The target is a Peptidase M15A C-terminal domain-containing protein: MTKNFSYFEMIKSSTADRMGVSNEPTTEHVINLVNLCNFILQPVREQFGPIRISSGYRSPALNAKIGGSKTSQHCNGEAADFESSRVSNPDLARWIAKNLEFDQLILEFYDGKNPNSGWVHCSYKKDGNNRKSTLTALKVKGKTQYKKGLLS

The starting design is a 63-residue minibinder: QLYLDLADPEGARAFDKHGFPEEREAFLEKLEANGGDPEAMQRSFEEFKAINPEVVRLVKKSL

This is the structural model for those sequences.
Amino acid sequence: MTKNFSYFEMIKSSTADRMGVSNEPTTEHVINLVNLCNFILQPVREQFGPIRISSGYRSPALNAKIGGSKTSQHCNGEAADFESSRVSNPDLARWIAKNLEFDQLILEFYDGKNPNSGWVHCSYKKDGNNRKSTLTALKVKGKTQYKKGLLS
Amino acid sequence: QLYLDLADPEGARAFDKHGFPEEREAFLEKLEANGGDPEAMQRSFEEFKAINPEVVRLVKKSL
């Protein structure tokens, strides 16, 4: 993929292994993964150091087995979930929003207290139709709310 | 309102702790698609739970 992100790292899945389900991408999905790594993950890695990919490519077969959305960008190789041990998730998301081209960027479950709470979800579309959509998932008075933009 | 407990930082961490990060993301994507509509979010959760009953059971138990 890129200097710091391998094919194997982007397609590895403990759930696929446990279920005995293929997580092999198509050629088109591999091209999408290369672009995701080139335009999102590698720049973030160079800016902040190592990041941990918790969810990368998810084959349509795997996605169906776990009841995922049919329109998930993970199924096209266009999205990844990740976090850093060295910078907070809000700072990670804000830097991406300011400096990179992306389709969807979600700050997941920043609790306002623990800078390592939650994770970052980011997608990239190689065809140039990137929306630069930002969203924050928060918990307010025991209810999850989704707010446009980063942080409330 | 079980889906609210799973769709928060403690819930998300419990998914990851049990080795279910892909299930967590699948679940959250379905909820996010509903634009915050409580009835649609509840229906999406019931579908997820029907497909992933052991995942939901283990995550709930660790909360």

The site on the target centres on strands bearing the polar residues S54, S55, D81, E83 and E108, with R58 and H74 nearby. S13, T15, R18 and I66 line one flank, while F109, W119, L135 and Y146 offer a more hydrophobic surface leading toward K139 and K143. All structures and binding outcomes here come from computation, not measurement.

## Design 1: E25S

With E25S in helix 2, computed binding goes up, and this design becomes the current lead. The starting design has no reliable placement, whereas binder S25 now hydrogen-bonds to target R58 and D81. A small, neutral hydroxyl probably fits beside the acidic D81 better than a long carboxylate does.

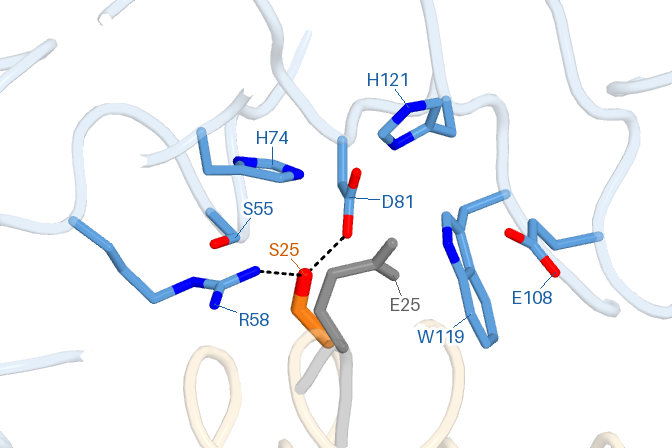
E25S is shown with the old side chain gray, the new one orange and target residues, including R58, H74 and D81, blue. Each close-up shows one of several predicted models, with close polar atoms joined by dashes; the discussion ignores those that don't recur across predictions.

## Design 2: F20W

F20W, in the loop before helix 2, sends computed binding down. Binder F20 rests against target R18, while tryptophan only grazes it, suggesting that the larger ring cannot settle in the same place.

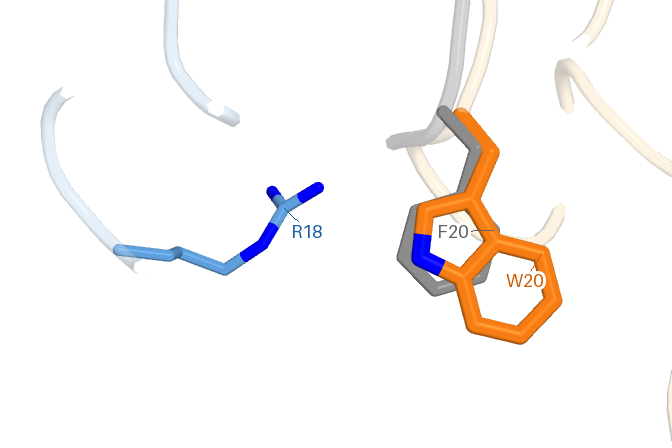
F20W is shown beside target R18.

## Design 3: A7V

Computed binding goes down with the loop substitution A7V. Valine reaches target F109, but the backbone hydrogen bond from binder A7 to target T144 disappears, as does binder P9's contact with F109. The branched side chain may shift the loop.

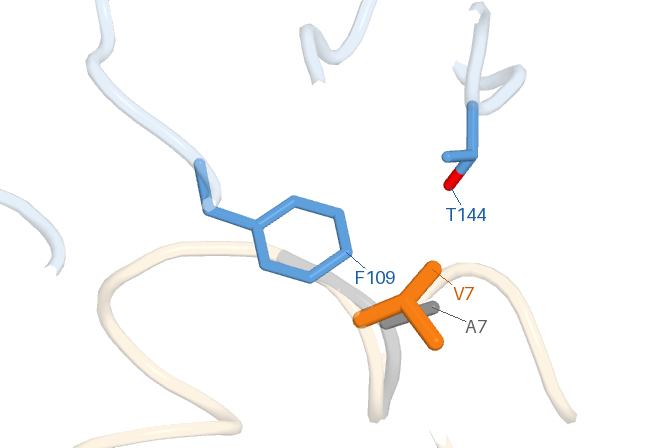
A7V appears with target F109 and T144.

## Design 4: L4E, A7G, F48H

L4E and A7G in the first loop, with F48H in helix 3, bring computed binding down sharply. In the current lead, binder L4 leans on target K143, A7 bonds through its backbone to target T144, and F48 hardly reaches target I66. The variant has no dependable pose. A looser loop is plausible, but no single substitution can be blamed.

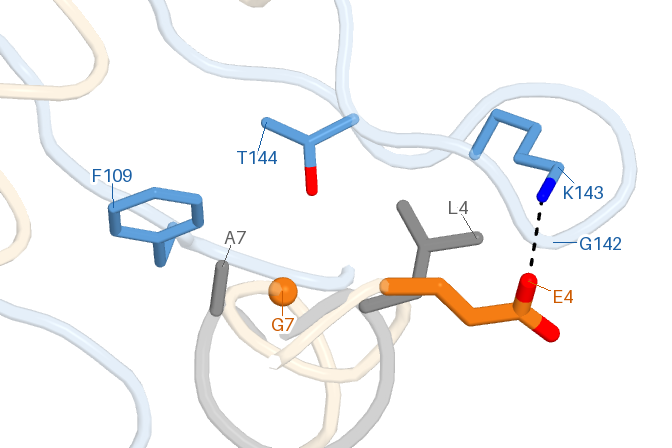
L4E and A7G are drawn with target F109, G142, K143 and T144.

## Design 5: E29H

After E29H in helix 2, computed binding goes down. Binder E29 forms a salt bridge with target R58 and a hydrogen bond with target S72. Histidine holds no lasting contact, and binder K30 also leaves target S69. Glutamate's charge and reach seem to matter here.

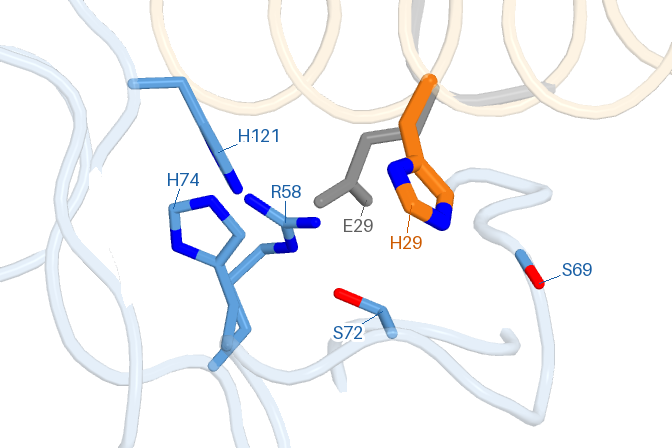
E29H is shown near target R58, S69 and S72.

## Design 6: S25Y, L28S

Pairing S25Y with L28S in helix 2 takes computed binding down, and the placement becomes uncertain. In the current lead, binder S25 bonds to target R58 and D81, and binder L28 lies against target F109 and W119. Tyrosine could crowd the polar centre, or losing leucine could cost packing; this design alone cannot say which.

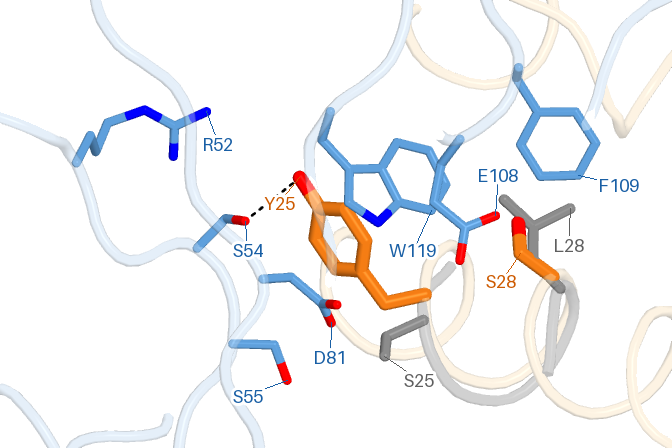
S25Y and L28S appear among target residues including D81, E108, F109 and W119.

## Design 7: E22D, L28S

Computed binding goes up sharply with E22D and L28S in helix 2, and both join the current lead. Binder D22 keeps the hydrogen bond to target S13, trades the one to T15 for S55, and rests on R58. Binder S28 still touches target F109 and W119 while adding hydrogen bonds to E108 and Y146. Binder L4, A7 and P9 gain contacts too, and binder E32 no longer sits close to the like-charged target E108.

The shorter side chains appear to let the helix seat better, though the credit cannot be divided. In hindsight, S25Y is the likelier liability in design 6.

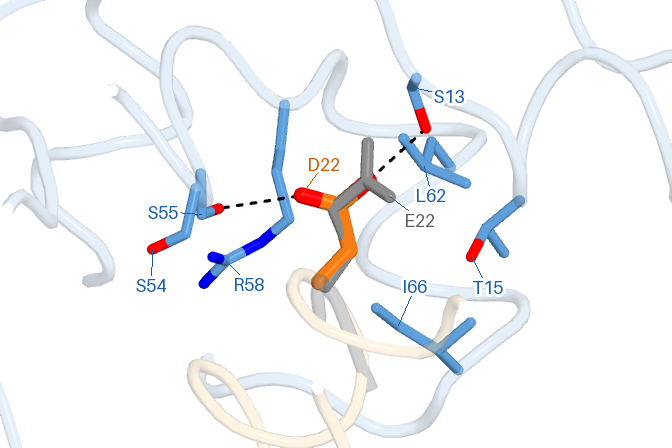
E22D is drawn with target residues including S13, T15, S55 and R58.

## Design 8: F20D, E29N, P38Y

F20D in the loop, E29N in helix 2 and P38Y in helix 3 drive computed binding far down, leaving no trustworthy pose. They remove the ring against target R18, the charge paired with target R58 and the proline against target K143. Designs 2 and 5 make the first two changes reasonable suspects.

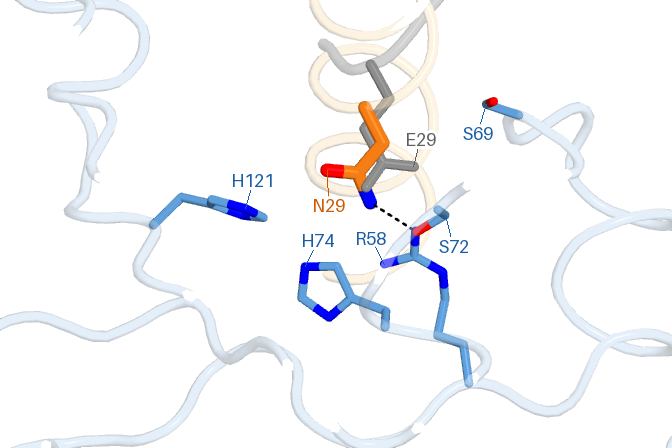
E29N is shown near target R58, S69 and S72.

## Design 9: D8S, E32R, P38E

With D8S in the first loop, E32R in helix 2 and P38E in helix 3, computed binding goes up, and all three are kept. Binder R32 gives up a hydrogen bond to target Q104 but retains L135 and Y146, reaches I106 and forms a salt bridge with E108. Binder E38 adds a salt bridge to its packing against target K143. Together these gains seem to outweigh losing binder D8's salt bridge to target K139 and binder L4's contact with target G142.

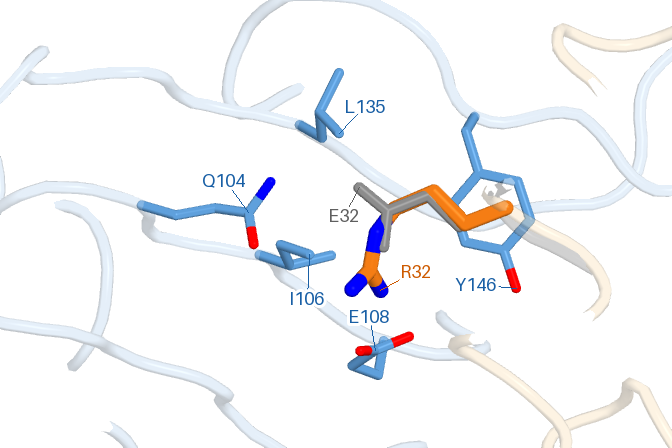
E32R appears with target Q104, I106, E108, L135 and Y146.

## Design 10: L4S, P21Y, R32L, I51S

L4S in the first loop, P21Y and R32L in helix 2, and I51S in helix 3 move computed binding up, making this the current lead. Binder S4 keeps the backbone bond to target K139 and exchanges leucine's packing for a hydrogen bond to the backbone of target G142. Binder Y3 and A7 gain hydrogen bonds to target T144.

Binder L32 stays on target L135 and Y146 without the salt bridge, Y21 touches target S54 as proline did, and S51 largely withdraws from target I66 and G67. Binder A12 loses target F109, and binder D16 loses its salt bridge to target R52. Better anchoring of the loop may explain the net gain, but no substitution is isolated.

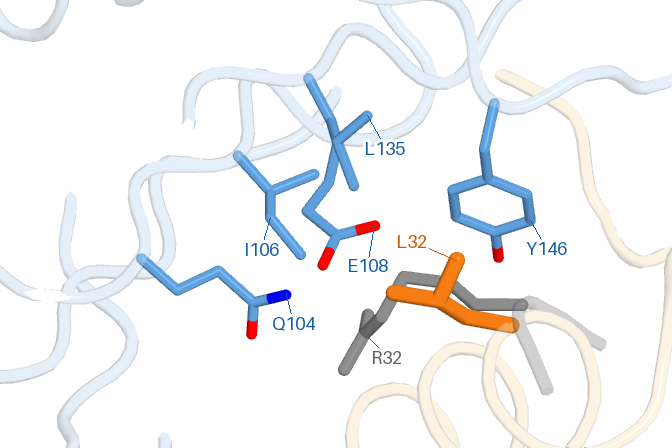
R32L is drawn with target Q104, I106, E108, L135 and Y146.

## Design 11: S8D, P9E, F20L, R24Y

Computed binding goes down steeply with the loop substitutions S8D and F20L, P9E in helix 1 and R24Y in helix 2. No clear pose emerges. Binder S8 contributes little contact in the current lead, but P9 nestles against target F109, D111 and S117, and F20 covers target R18. Binder R24 pairs with target E83, bonds to S54 and lies on W119. Disturbing any of these could be costly.

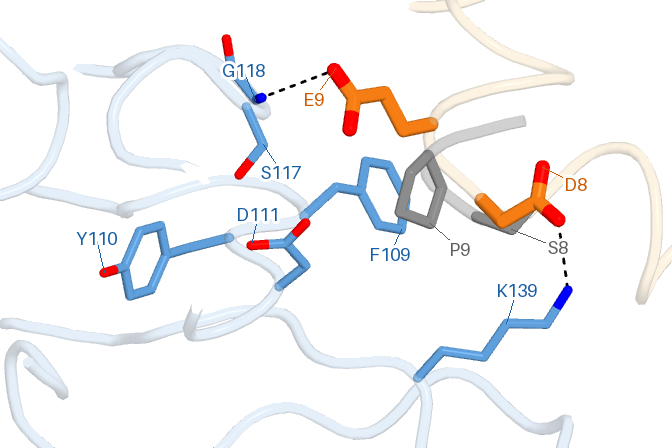
P9E and S8D appear near target F109, D111, S117 and K139.

## Design 12: M41V

M41V in helix 3 takes computed binding down. Binder M41 reaches target Y146, whereas valine, presumably too short, makes no persistent contact. Binder Y3 also loses its hold on target T144.

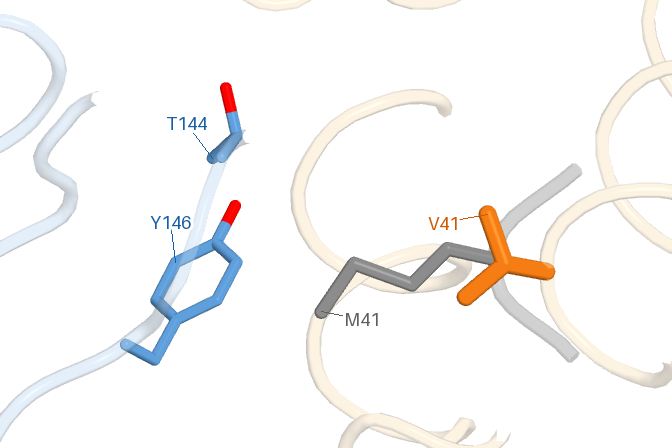
M41V is shown with target T144 and Y146.

## Design 13: A7E, D22R, E29Y

When A7E in the first loop accompanies D22R and E29Y in helix 2, computed binding goes far down and the pose is unresolved. Binder D22 and E29 both contact target R58 in the current lead, so removing these acids and adding an arginine is probably unfavorable. Glutamate may also fit poorly where binder A7 meets target F109 and T144.

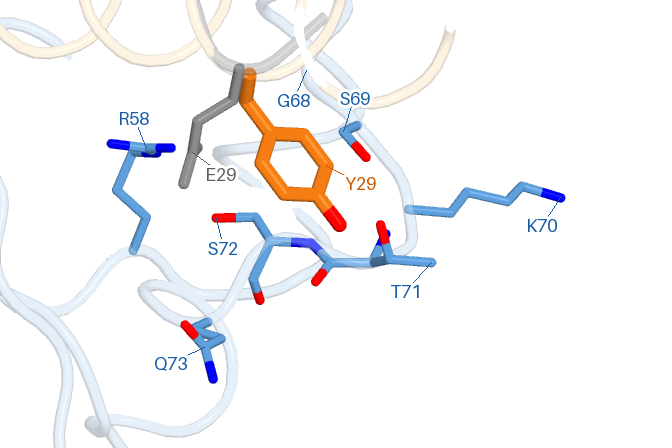
E29Y, laid onto the earlier design's pose, is shown near target R58, S69 and S72.

## Design 14: F20D

F20D alone sends computed binding down sharply. In this loop, aspartate replaces the ring's packing against target R18 with a salt bridge. Elsewhere, binder Y3 loses its hydrogen bond to target T144, D22 leaves target T15 and S28 leaves target F109. Charge pairing apparently cannot replace a well-fitted ring, and this substitution could account for much of the decline in design 8.

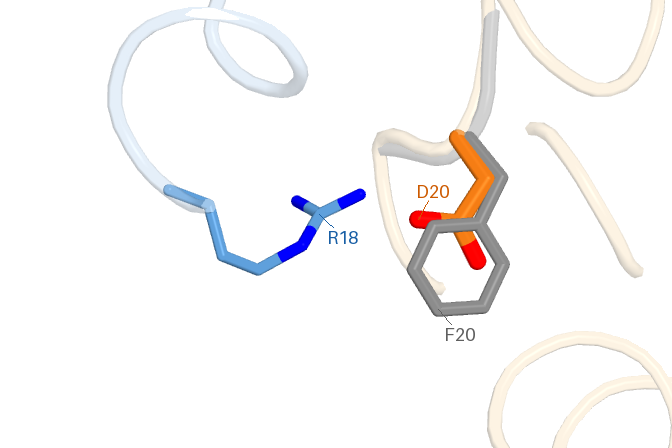
F20D is drawn beside target R18.

## Design 15: S4F, R24Y, S25D, L32E

Computed binding goes far down with S4F in the first loop and R24Y, S25D and L32E in helix 2. The binder cannot be placed reliably. It gives up the hydroxyl bonded to target G142 and the charge paired with target E83. It also puts acids where serine bonds to target D81 and where leucine meets target L135 and Y146, near E108. Repulsion is a plausible contributor.

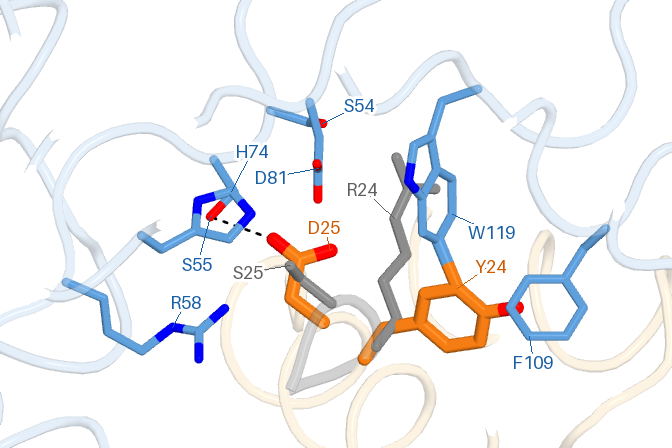
S25D and R24Y appear near target S54, R58, H74, D81 and W119.

## Design 16: S4E, D22Q, S28Y

S4E in the first loop, with D22Q and S28Y in helix 2, brings computed binding down. Binder E4 touches target K143 but lacks the bond to G142. Binder Q22 loses target S13 while gaining hydrogen bonds to R58 and the Y57 backbone. Binder Y28 keeps its packing and backbone bond but loses serine's side-chain bonds to target E108 and Y146.

Binder Y3 and A7 shed contacts as K30 and S51 gain them. The bonds made by the shorter side chains may be worth more than their replacements, though the mixed contacts do not settle this.

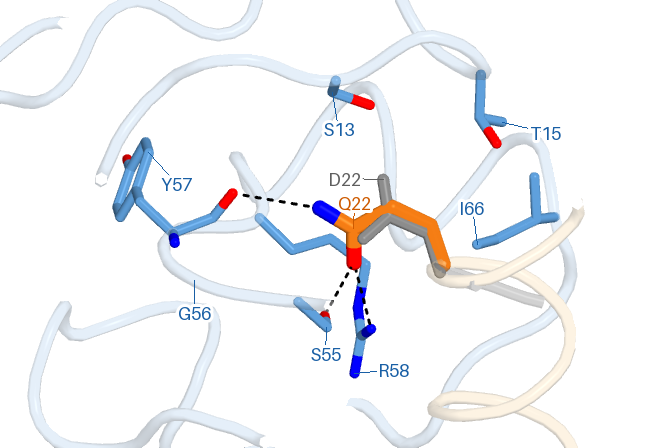
D22Q is shown near target S13, T15, S55, Y57 and R58.

## Design 17: S4F, S25D, K30R

With S4F in the first loop and S25D and K30R in helix 2, computed binding goes down sharply. Binder F4 loses the bonds to target K139 and G142, and binder Y3 leaves target T144. Binder D25 gains a salt bridge to target R58 but loses the bonds to H74 and D81, placing its charge beside the latter. New contacts, including binder R30's bond to the backbone of target G67, do not compensate. Both repulsion and the released loop probably contribute.

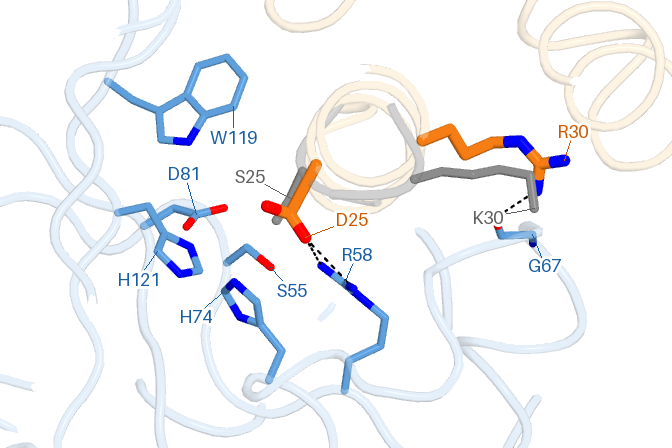
S25D and K30R are drawn near target R58, G67, H74 and D81.

## What the target wants

Design 10 ranks best overall, carrying L4S, D8S, P21Y, E22D, E25S, L28S, E32L, P38E and I51S relative to the start. Its computed binding is far above the start's, and its interface is predicted with confidence.

Its sequence is: QLYSDLASPEGARAFDKHGFYDERSAFSEKLLANGGDEEAMQRSFEEFKASNPEVVRLVKKSL

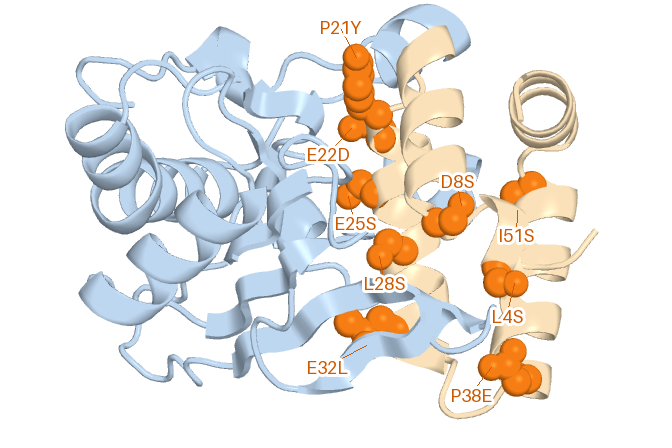
The whole complex shows the target in pale blue, the binder in pale orange and side chains that differ from the start as orange spheres.

The predictions favor an interface carried by binder helix 2, with short polar residues at its centre: D22 toward target S13 and S55, S25 toward target R58, H74 and D81, and S28 toward target E108 and Y146. Longer charged residues flank them, with binder R24 pairing with target E83 and binder E29 with target R58.

Around that centre, they favor binder F20 against target R18, L32 and M41 against target Y146, and E38 beside target K143. Small residues at binder positions 4 and 7 accompany a loop hydrogen-bonded along target K139, G142 and T144. Only the preferences at positions 7, 20, 25, 29 and 41 rest on single substitutions; the others are inferred from combinations.

The predictions argue against acid or bulk at binder position 25, enlarging A7, shortening M41, removing the charge of E29, and replacing F20 with a larger ring or an acid. A new salt bridge is no assurance of better computed binding when it displaces fitted packing or hydrogen bonds.